# Designing a minibinder against Trichinella ribosomal protein eL31

The binder covers a patch of Trichinella large ribosomal subunit protein eL31 made of two helices, a short strand and nearby loops. Lysines and arginines surround a hydrophobic strip that includes a tryptophan. The 65-residue binder meets this surface with its second and third helices.

Target sequence: MVKKQKDSSEKSKKLSPVTREYTVHMHKRIHGIGFKKRAPRAIKEIRKFARQQMGTDDVRIDTRLNKHIWSRGIRNVPFRIRIRLSRRENEDEESTTKAYTLVTHVPVESFKRLRTINVQAED

Starting binder: DEEEEKVLEELKEVLSKAKSDSEYIDRFVDFYEKVVDKNEKIADKIAKMYIKALKNGISLKEFLQ

Folding the sequences together gives this model.
Amino acid sequence: MVKKQKDSSEKSKKLSPVTREYTVHMHKRIHGIGFKKRAPRAIKEIRKFARQQMGTDDVRIDTRLNKHIWSRGIRNVPFRIRIRLSRRENEDEESTTKAYTLVTHVPVESFKRLRTINVQAED
Amino acid sequence: DEEEEKVLEELKEVLSKAKSDSEYIDRFVDFYEKVVDKNEKIADKIAKMYIKALKNGISLKEFLQ
């Protein structure tokens, strides 16, 4: 019976490129964190969220998202943040990761009626 | 001032090892969290410098020169 043996390389091939937009409810994720640690914790929570949603260990945060999180000071992290997660193939074949996730900021005026959506990568 | 200078020198060294913008972001976060547990006054100063550099569109490394 060979059907019980699975090639782990086939699992890595299933991380196909995809782009989705999410609203991260940051206030819930940093609740209880000391005021001087909120901005750095927000960065870590976004990485954790991206790993959970995209299944990649390699998460790359765009500098504009970083600026958005820190821009109101250490303690006043935005209550909600709209982000775009783009999973892409890693070009370096010697890398231990076959895919990475780029996290970018989506500026919005209102979070009302914003749901998780798939985004076409039309570059 | 002497402890501050040593912390700033260490920060420059830690950030110089970053190979990407994303690694740079992570290295600052980790360093800041260590400093805030030891000396909140110095931590506040480096955070203000970081925020100012971000708003001006330059790296903290350039800002600290």

All structures, and all judgments of whether binding rises, falls or holds, are computed rather than measured. Each variant is compared with the parent sequence, meaning the best design so far. Edits are always to the binder, and target residues are marked as such.

## The hydrophobic strip and its edges

Q: In helix 2, D21 rests on target T63 and F28 on target W70. Would a D21N, F28E variant be preferred over the parent sequence?

A: No, the parent is predicted to bind far better. N21 still touches target T63, but E28 has no steady partner, and binder K55 leaves target S71. Replacing an aromatic ring with a charge probably spoils the packing around the tryptophan, though the edits are not tested separately.

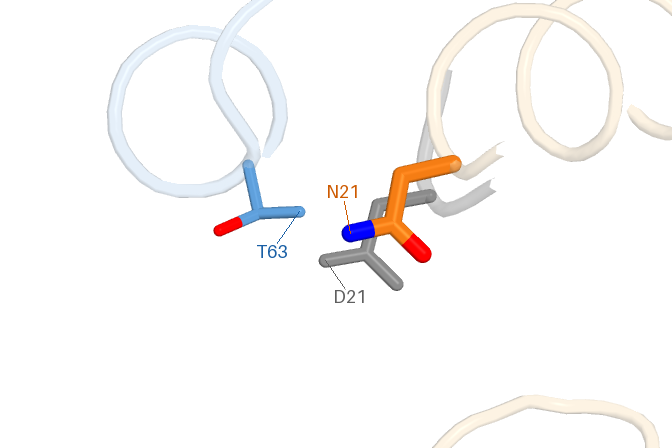
D21N beside target T63, with the old side chain gray, the new one orange and the target blue. Dashes in these pictures mark polar contacts in a single prediction; the discussion ignores those that don't recur across predictions.

Q: E33 in helix 2 lies against target P40 and forms a salt bridge with target K44, while A47 in helix 3 touches target I74. Is binding worse or better with E33S and A47E?

A: Worse, the prediction says. S33 only grazes its partners, E47 keeps target I74, and binder Y32 shifts its packing from target K36 to W70. Serine is probably too short to replace either the packing or the salt bridge.

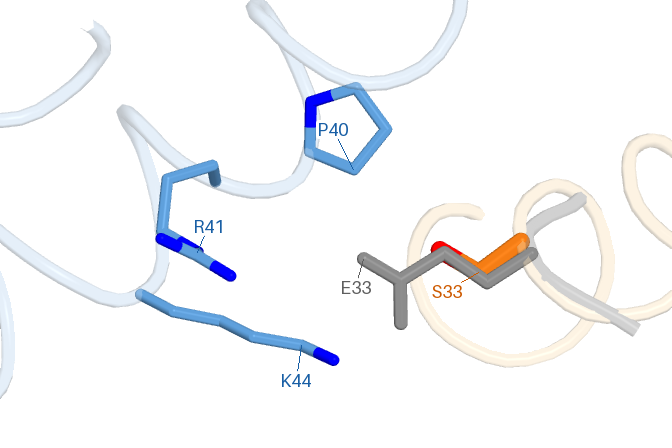
E33S with target P40, R41 and K44.

Q: In helix 3, A47 touches target I74, while Y50 hydrogen-bonds to target N66 and leans on target W70. Would A47P with Y50K help or hurt?

A: Hurt, and the predicted loss is large. P47 still meets target I74, but K50 holds neither of the tyrosine's contacts. Proline may also distort the helix, so either edit could be responsible.

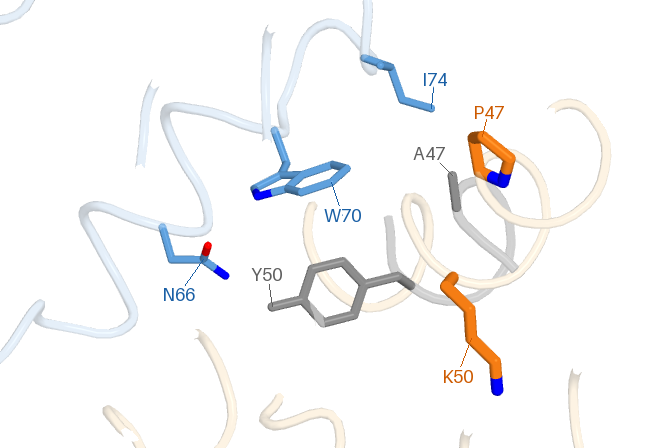
A47P and Y50K with target N66, W70 and I74.

Q: In helix 2, I25 nestles among target I43, I61, T63 and N66, and V29 among target P40, I43 and K44. How does an I25L, V29G variant compare with the parent sequence?

A: It is predicted to bind worse. L25 keeps only target I61, and G29 just brushes target P40. Binder E33 gains a salt bridge to target R41, but binder S22 loses its hydrogen bond to the backbone of target I61. Glycine likely leaves a hollow and loosens the helix.

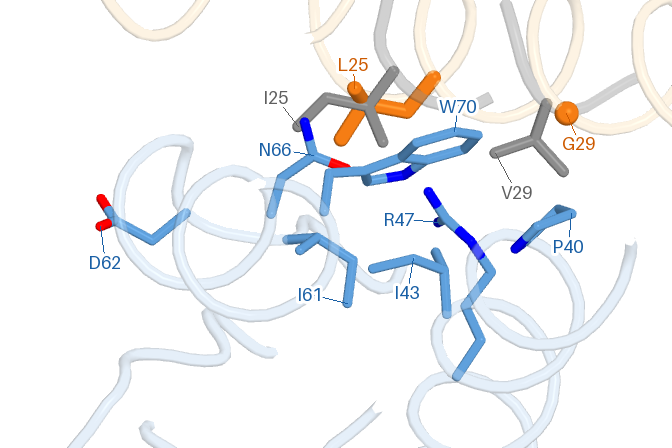
I25L and V29G with target residues including P40, I43, I61 and N66.

## The lysines and the helix around W70

Q: D37, in helix 2, pairs with target K37, and A47 touches target I74. I need a binder at least as good as the parent sequence. Does D37Q with A47H clear that bar?

A: Yes, it roughly matches it in predicted binding, though the parent is kept. Q37 gives up the salt bridge, H47 stays on target I74, and binder V36 and E40 slip off target K36. The bridge may be dispensable, and position 47 seems to have room for a larger residue.

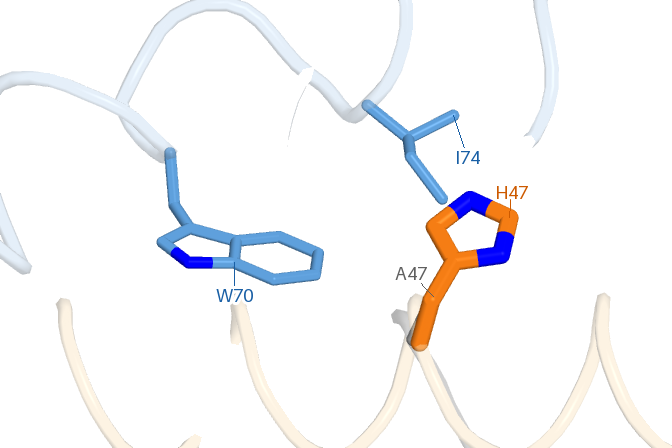
A47H with target W70 and I74.

Q: D30 in helix 2 forms a salt bridge with target K44, and K55 in helix 3 touches target S71. Would a D30A, K55W variant be preferred?

A: No, the parent sequence is expected to bind better. A30 has no steady contact, binder V29 loses target K44, and W55 merely skims target K67 and S71. The bulky ring apparently offers little to offset the lost charge pair.

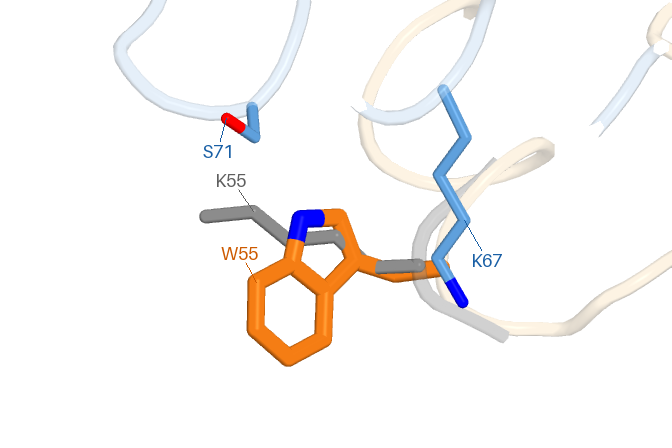
K55W with target K67 and S71.

Q: D21 rests on target T63, and L54 in helix 3 lies against target K67 and W70. Is binding worse or better with D21S and L54K?

A: Worse, as modelled. S21 hardly reaches target T63, and binder K55 leaves target S71. K54 keeps both partners, but its positive charge beside target K67 is plausibly less welcome than a leucine.

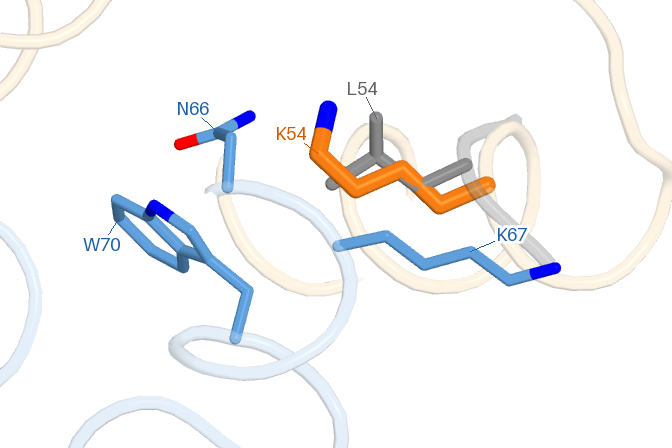
L54K with target N66, K67 and W70.

Q: F28 sits on target W70, and E40 in helix 3 touches target K36. Would F28L with E40R help or hurt?

A: Hurt, by the prediction. R40 still touches target K36, but L28 makes no lasting contact. Like glutamate earlier, leucine fails to hold the tryptophan, suggesting that the ring's size and flat shape matter. The arginine's share is unknown.

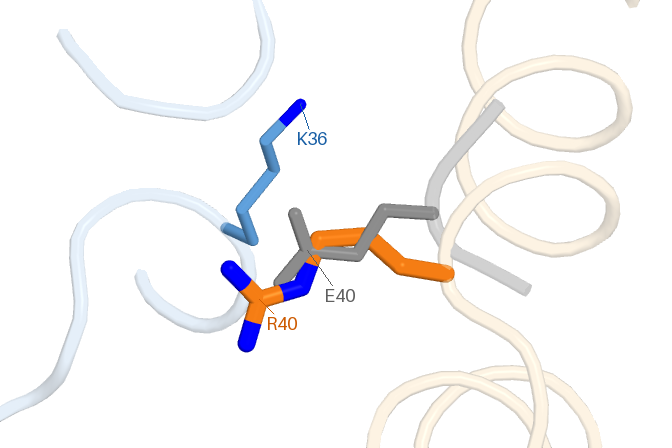
E40R with target K36.

## The basic helix around K44 and R47

Q: D26 in helix 2 forms a salt bridge with target R47, and Y50 engages target N66 and W70. How does a D26L, Y50G variant compare with the parent sequence?

A: Its predicted binding is worse. L26 touches the arginine without pairing charges, and G50 contacts nothing steadily. Other packing goes too, including binder I25 on target I61 and binder L54 on target K67. Both edits remove a polar partnership, and either could explain the decline.

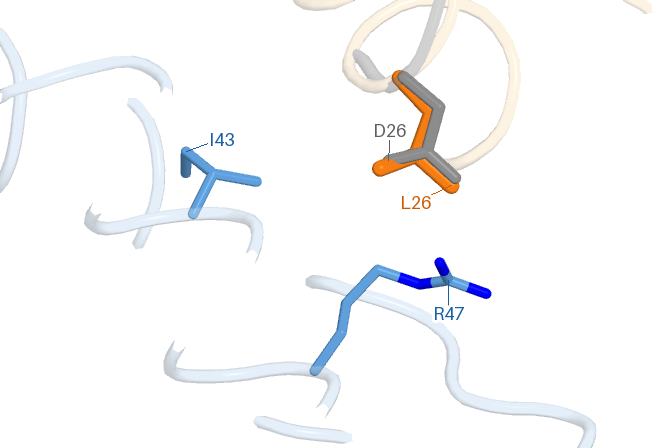
D26L with target I43 and R47.

Q: S16 in helix 1 has no steady target contact, and D26 pairs with target R47. Is an S16A, D26E variant at least as good as the parent sequence?

A: Yes, it surpasses it in predicted binding and becomes the new parent. A16 stays off the target, and E26 keeps the salt bridge, so the contacts do not explain the gain. Alanine and glutamate both favor helices more than the residues they replace, which may steady the binder.

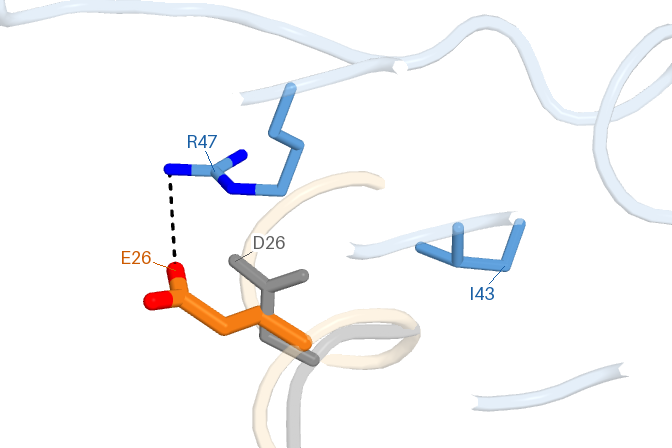
D26E with target I43 and R47.

Q: E33 touches target P40 and pairs with target K44, while D44 in helix 3 pairs with target K36. Would an E33L, D44S variant be preferred?

A: No, neither is predicted to bind better, so the parent stays. L33 spreads across target K37, P40 and K44, while S44 loses contact. Leucine against proline and the lysines' hydrocarbon stems may make up for the missing salt bridges.

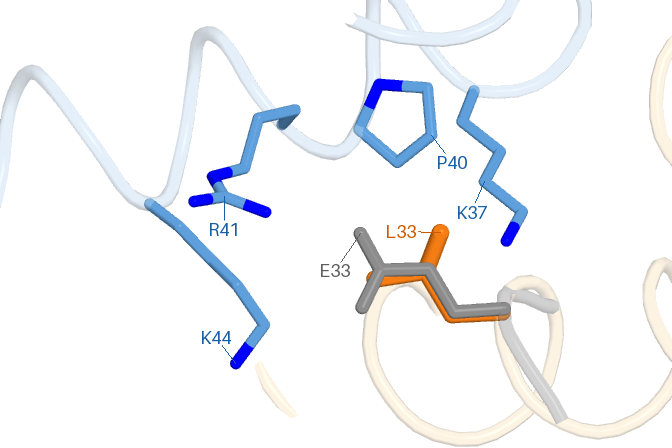
E33L with target K37, P40, R41 and K44.

Q: D30 and E33 both pair with target K44, and E33 also touches target P40. Is binding worse or better with D30Q and E33Q?

A: The computed result is worse. Q30 has no stable partner, and Q33 keeps only target P40. Target K44 loses its acidic partners with no new packing in return, which is the likely cost.

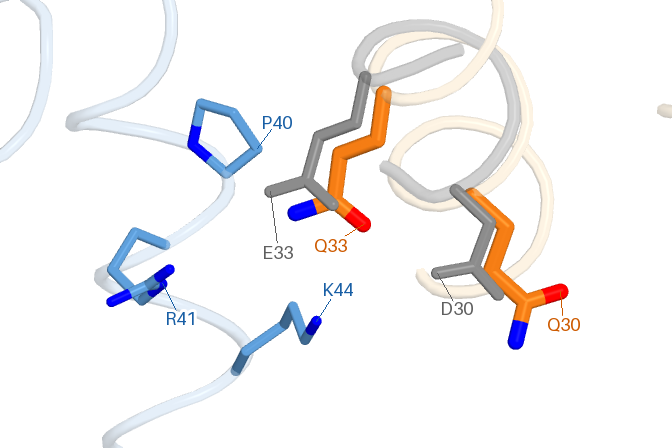
D30Q and E33Q with target P40, R41 and K44.

Q: Y24 in helix 2 has no steady target contact, and E33 engages target P40 and K44. Would Y24D with E33L help or hurt?

A: Help, according to the prediction, and both edits are carried forward. L33 again covers target K37, P40 and K44, this time with binder D44 retained. D24 makes no steady contact, though its charge may suit this basic surface. The credit cannot be divided between them.

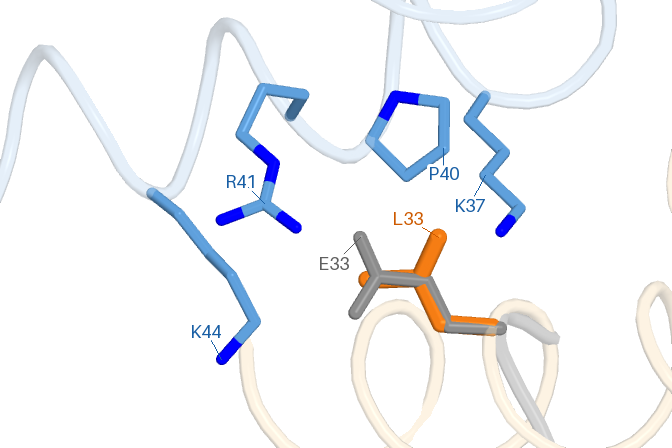
E33L alongside target K37, P40, R41 and K44.

## The loops and the strand

Q: Y32 in helix 2 hydrogen-bonds to the backbone of target K36 and lies against target K36 and P40. E40 now pairs with that same lysine. How does a Y32W, E40D variant compare with the parent sequence?

A: It is predicted to bind far worse. D40 keeps the salt bridge. W32 keeps the packing and reaches target I74, which binder A47 loses, but the backbone hydrogen bond disappears. The missing tyrosine hydroxyl is the likelier cause, although it is not isolated.

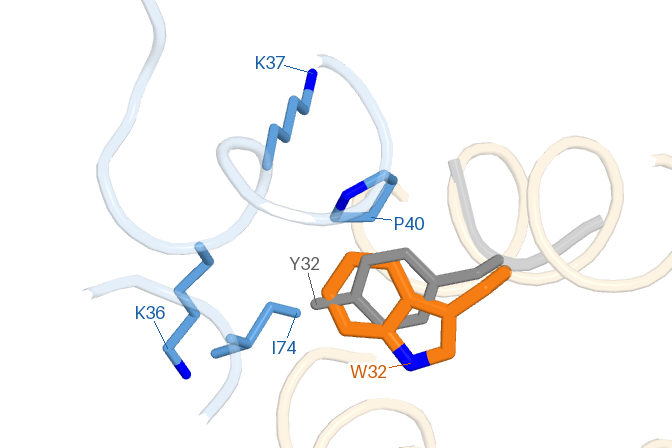
Y32W with target K36, K37, P40 and I74.

Q: I25 touches target I61, T63 and N66, and E40 pairs with target K36. Does I25V with E40K at least equal the parent sequence?

A: Yes, the predictions are about level, and the parent is retained. V25 touches only target N66, while K40 stays against target K36 without a salt bridge. These losses seem to cost little, which hints that F28L mattered more than E40R in their earlier pairing.

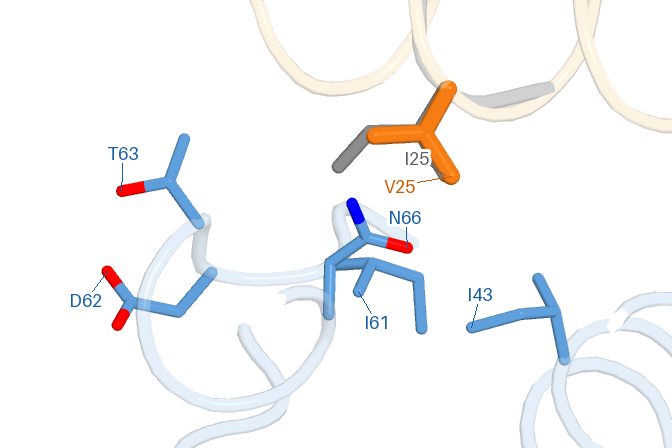
I25V with target I43, I61, D62, T63 and N66.

Q: E26 pairs with target R47, and D44 with target K36. Would an E26D, D44G variant be preferred?

A: No, their expected binding is similar, so the parent stands. D26 preserves its salt bridge, while G44 loses contact. Either acid appears to serve at position 26, so the earlier gain cannot simply be assigned to D26E.

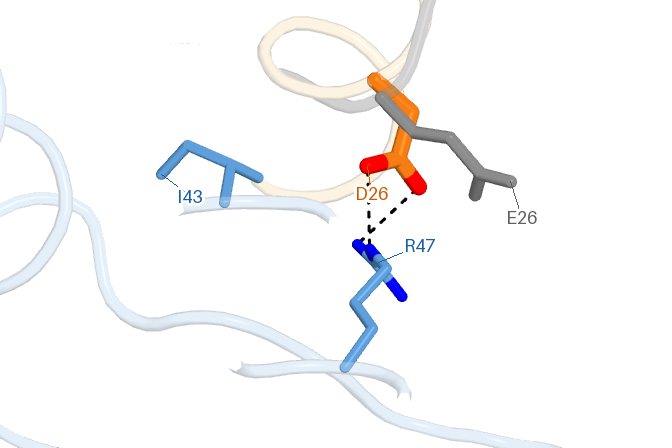
E26D with target I43 and R47.

Q: D1, at the binder's N-terminus, has no steady target contact, and I51 in helix 3 touches target W70 and G73. Is binding worse or better with D1G and I51Y?

A: Better, as predicted, and both edits are kept. G1 remains off the target, and Y51 holds target G73 but not W70. Binder S22 gains packing on target I61 and binder Y32 on target I74, while binder A47 loses target I74 and binder L54 loses target K67. A flat ring may settle well on the glycine's exposed backbone, but these mixed changes give no clear explanation.

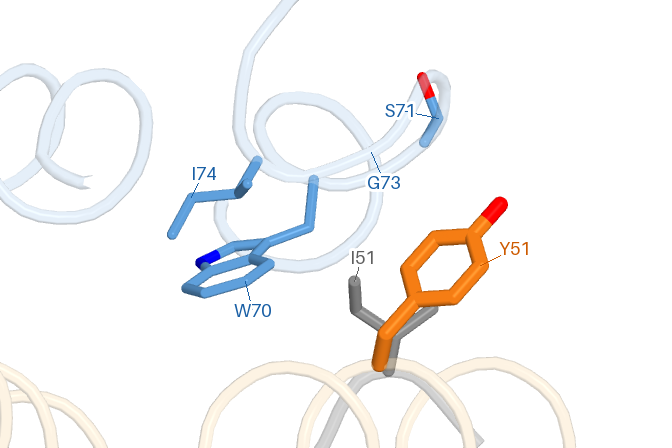
I51Y with target W70, S71, G73 and I74.

## What this target wants from a binder

The best design overall carries D1G, S16A, Y24D, D26E, E33L and I51Y. It is predicted to bind far better than the starting binder, and its interface is modelled with confidence.

Final binder: GEEEEKVLEELKEVLAKAKSDSEDIERFVDFYLKVVDKNEKIADKIAKMYYKALKNGISLKEFLQ

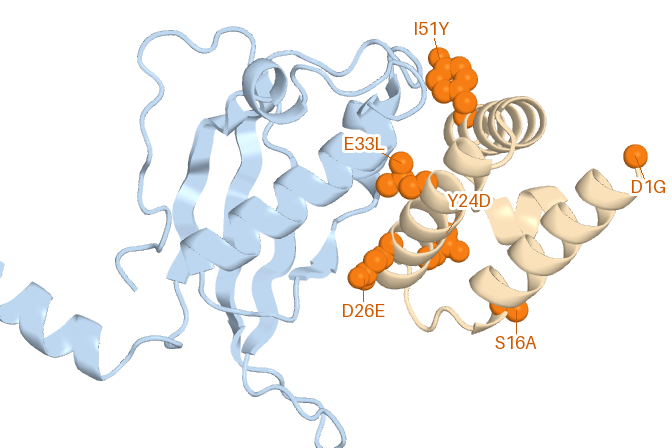
The final complex, with the target pale blue, the binder pale orange and side chains that differ from the start as orange spheres.

Because the edits come in pairs, preferences at single positions are inferences. The predictions favor aromatic anchors: F28 on target W70, Y50 on target W70 and N66, and Y32 with its hydrogen bond to the backbone of target K36. They also favor hydrophobic side chains at binder positions 25, 29, 33 and 54, with leucine at 33 covering target P40 and the neighboring lysines, and tyrosine at 51 over target G73.

Among the charges, the predictions favor an acid at binder position 26 for target R47 and at 30 for target K44. The salt bridges from binder positions 37, 40 and 44 look more negotiable. The changes to avoid are replacing the aromatic anchors, even Y32 with tryptophan, shrinking V29 or position 33, putting proline within helix 3, adding positive charge beside target K67, and leaving target K44 without an acidic partner.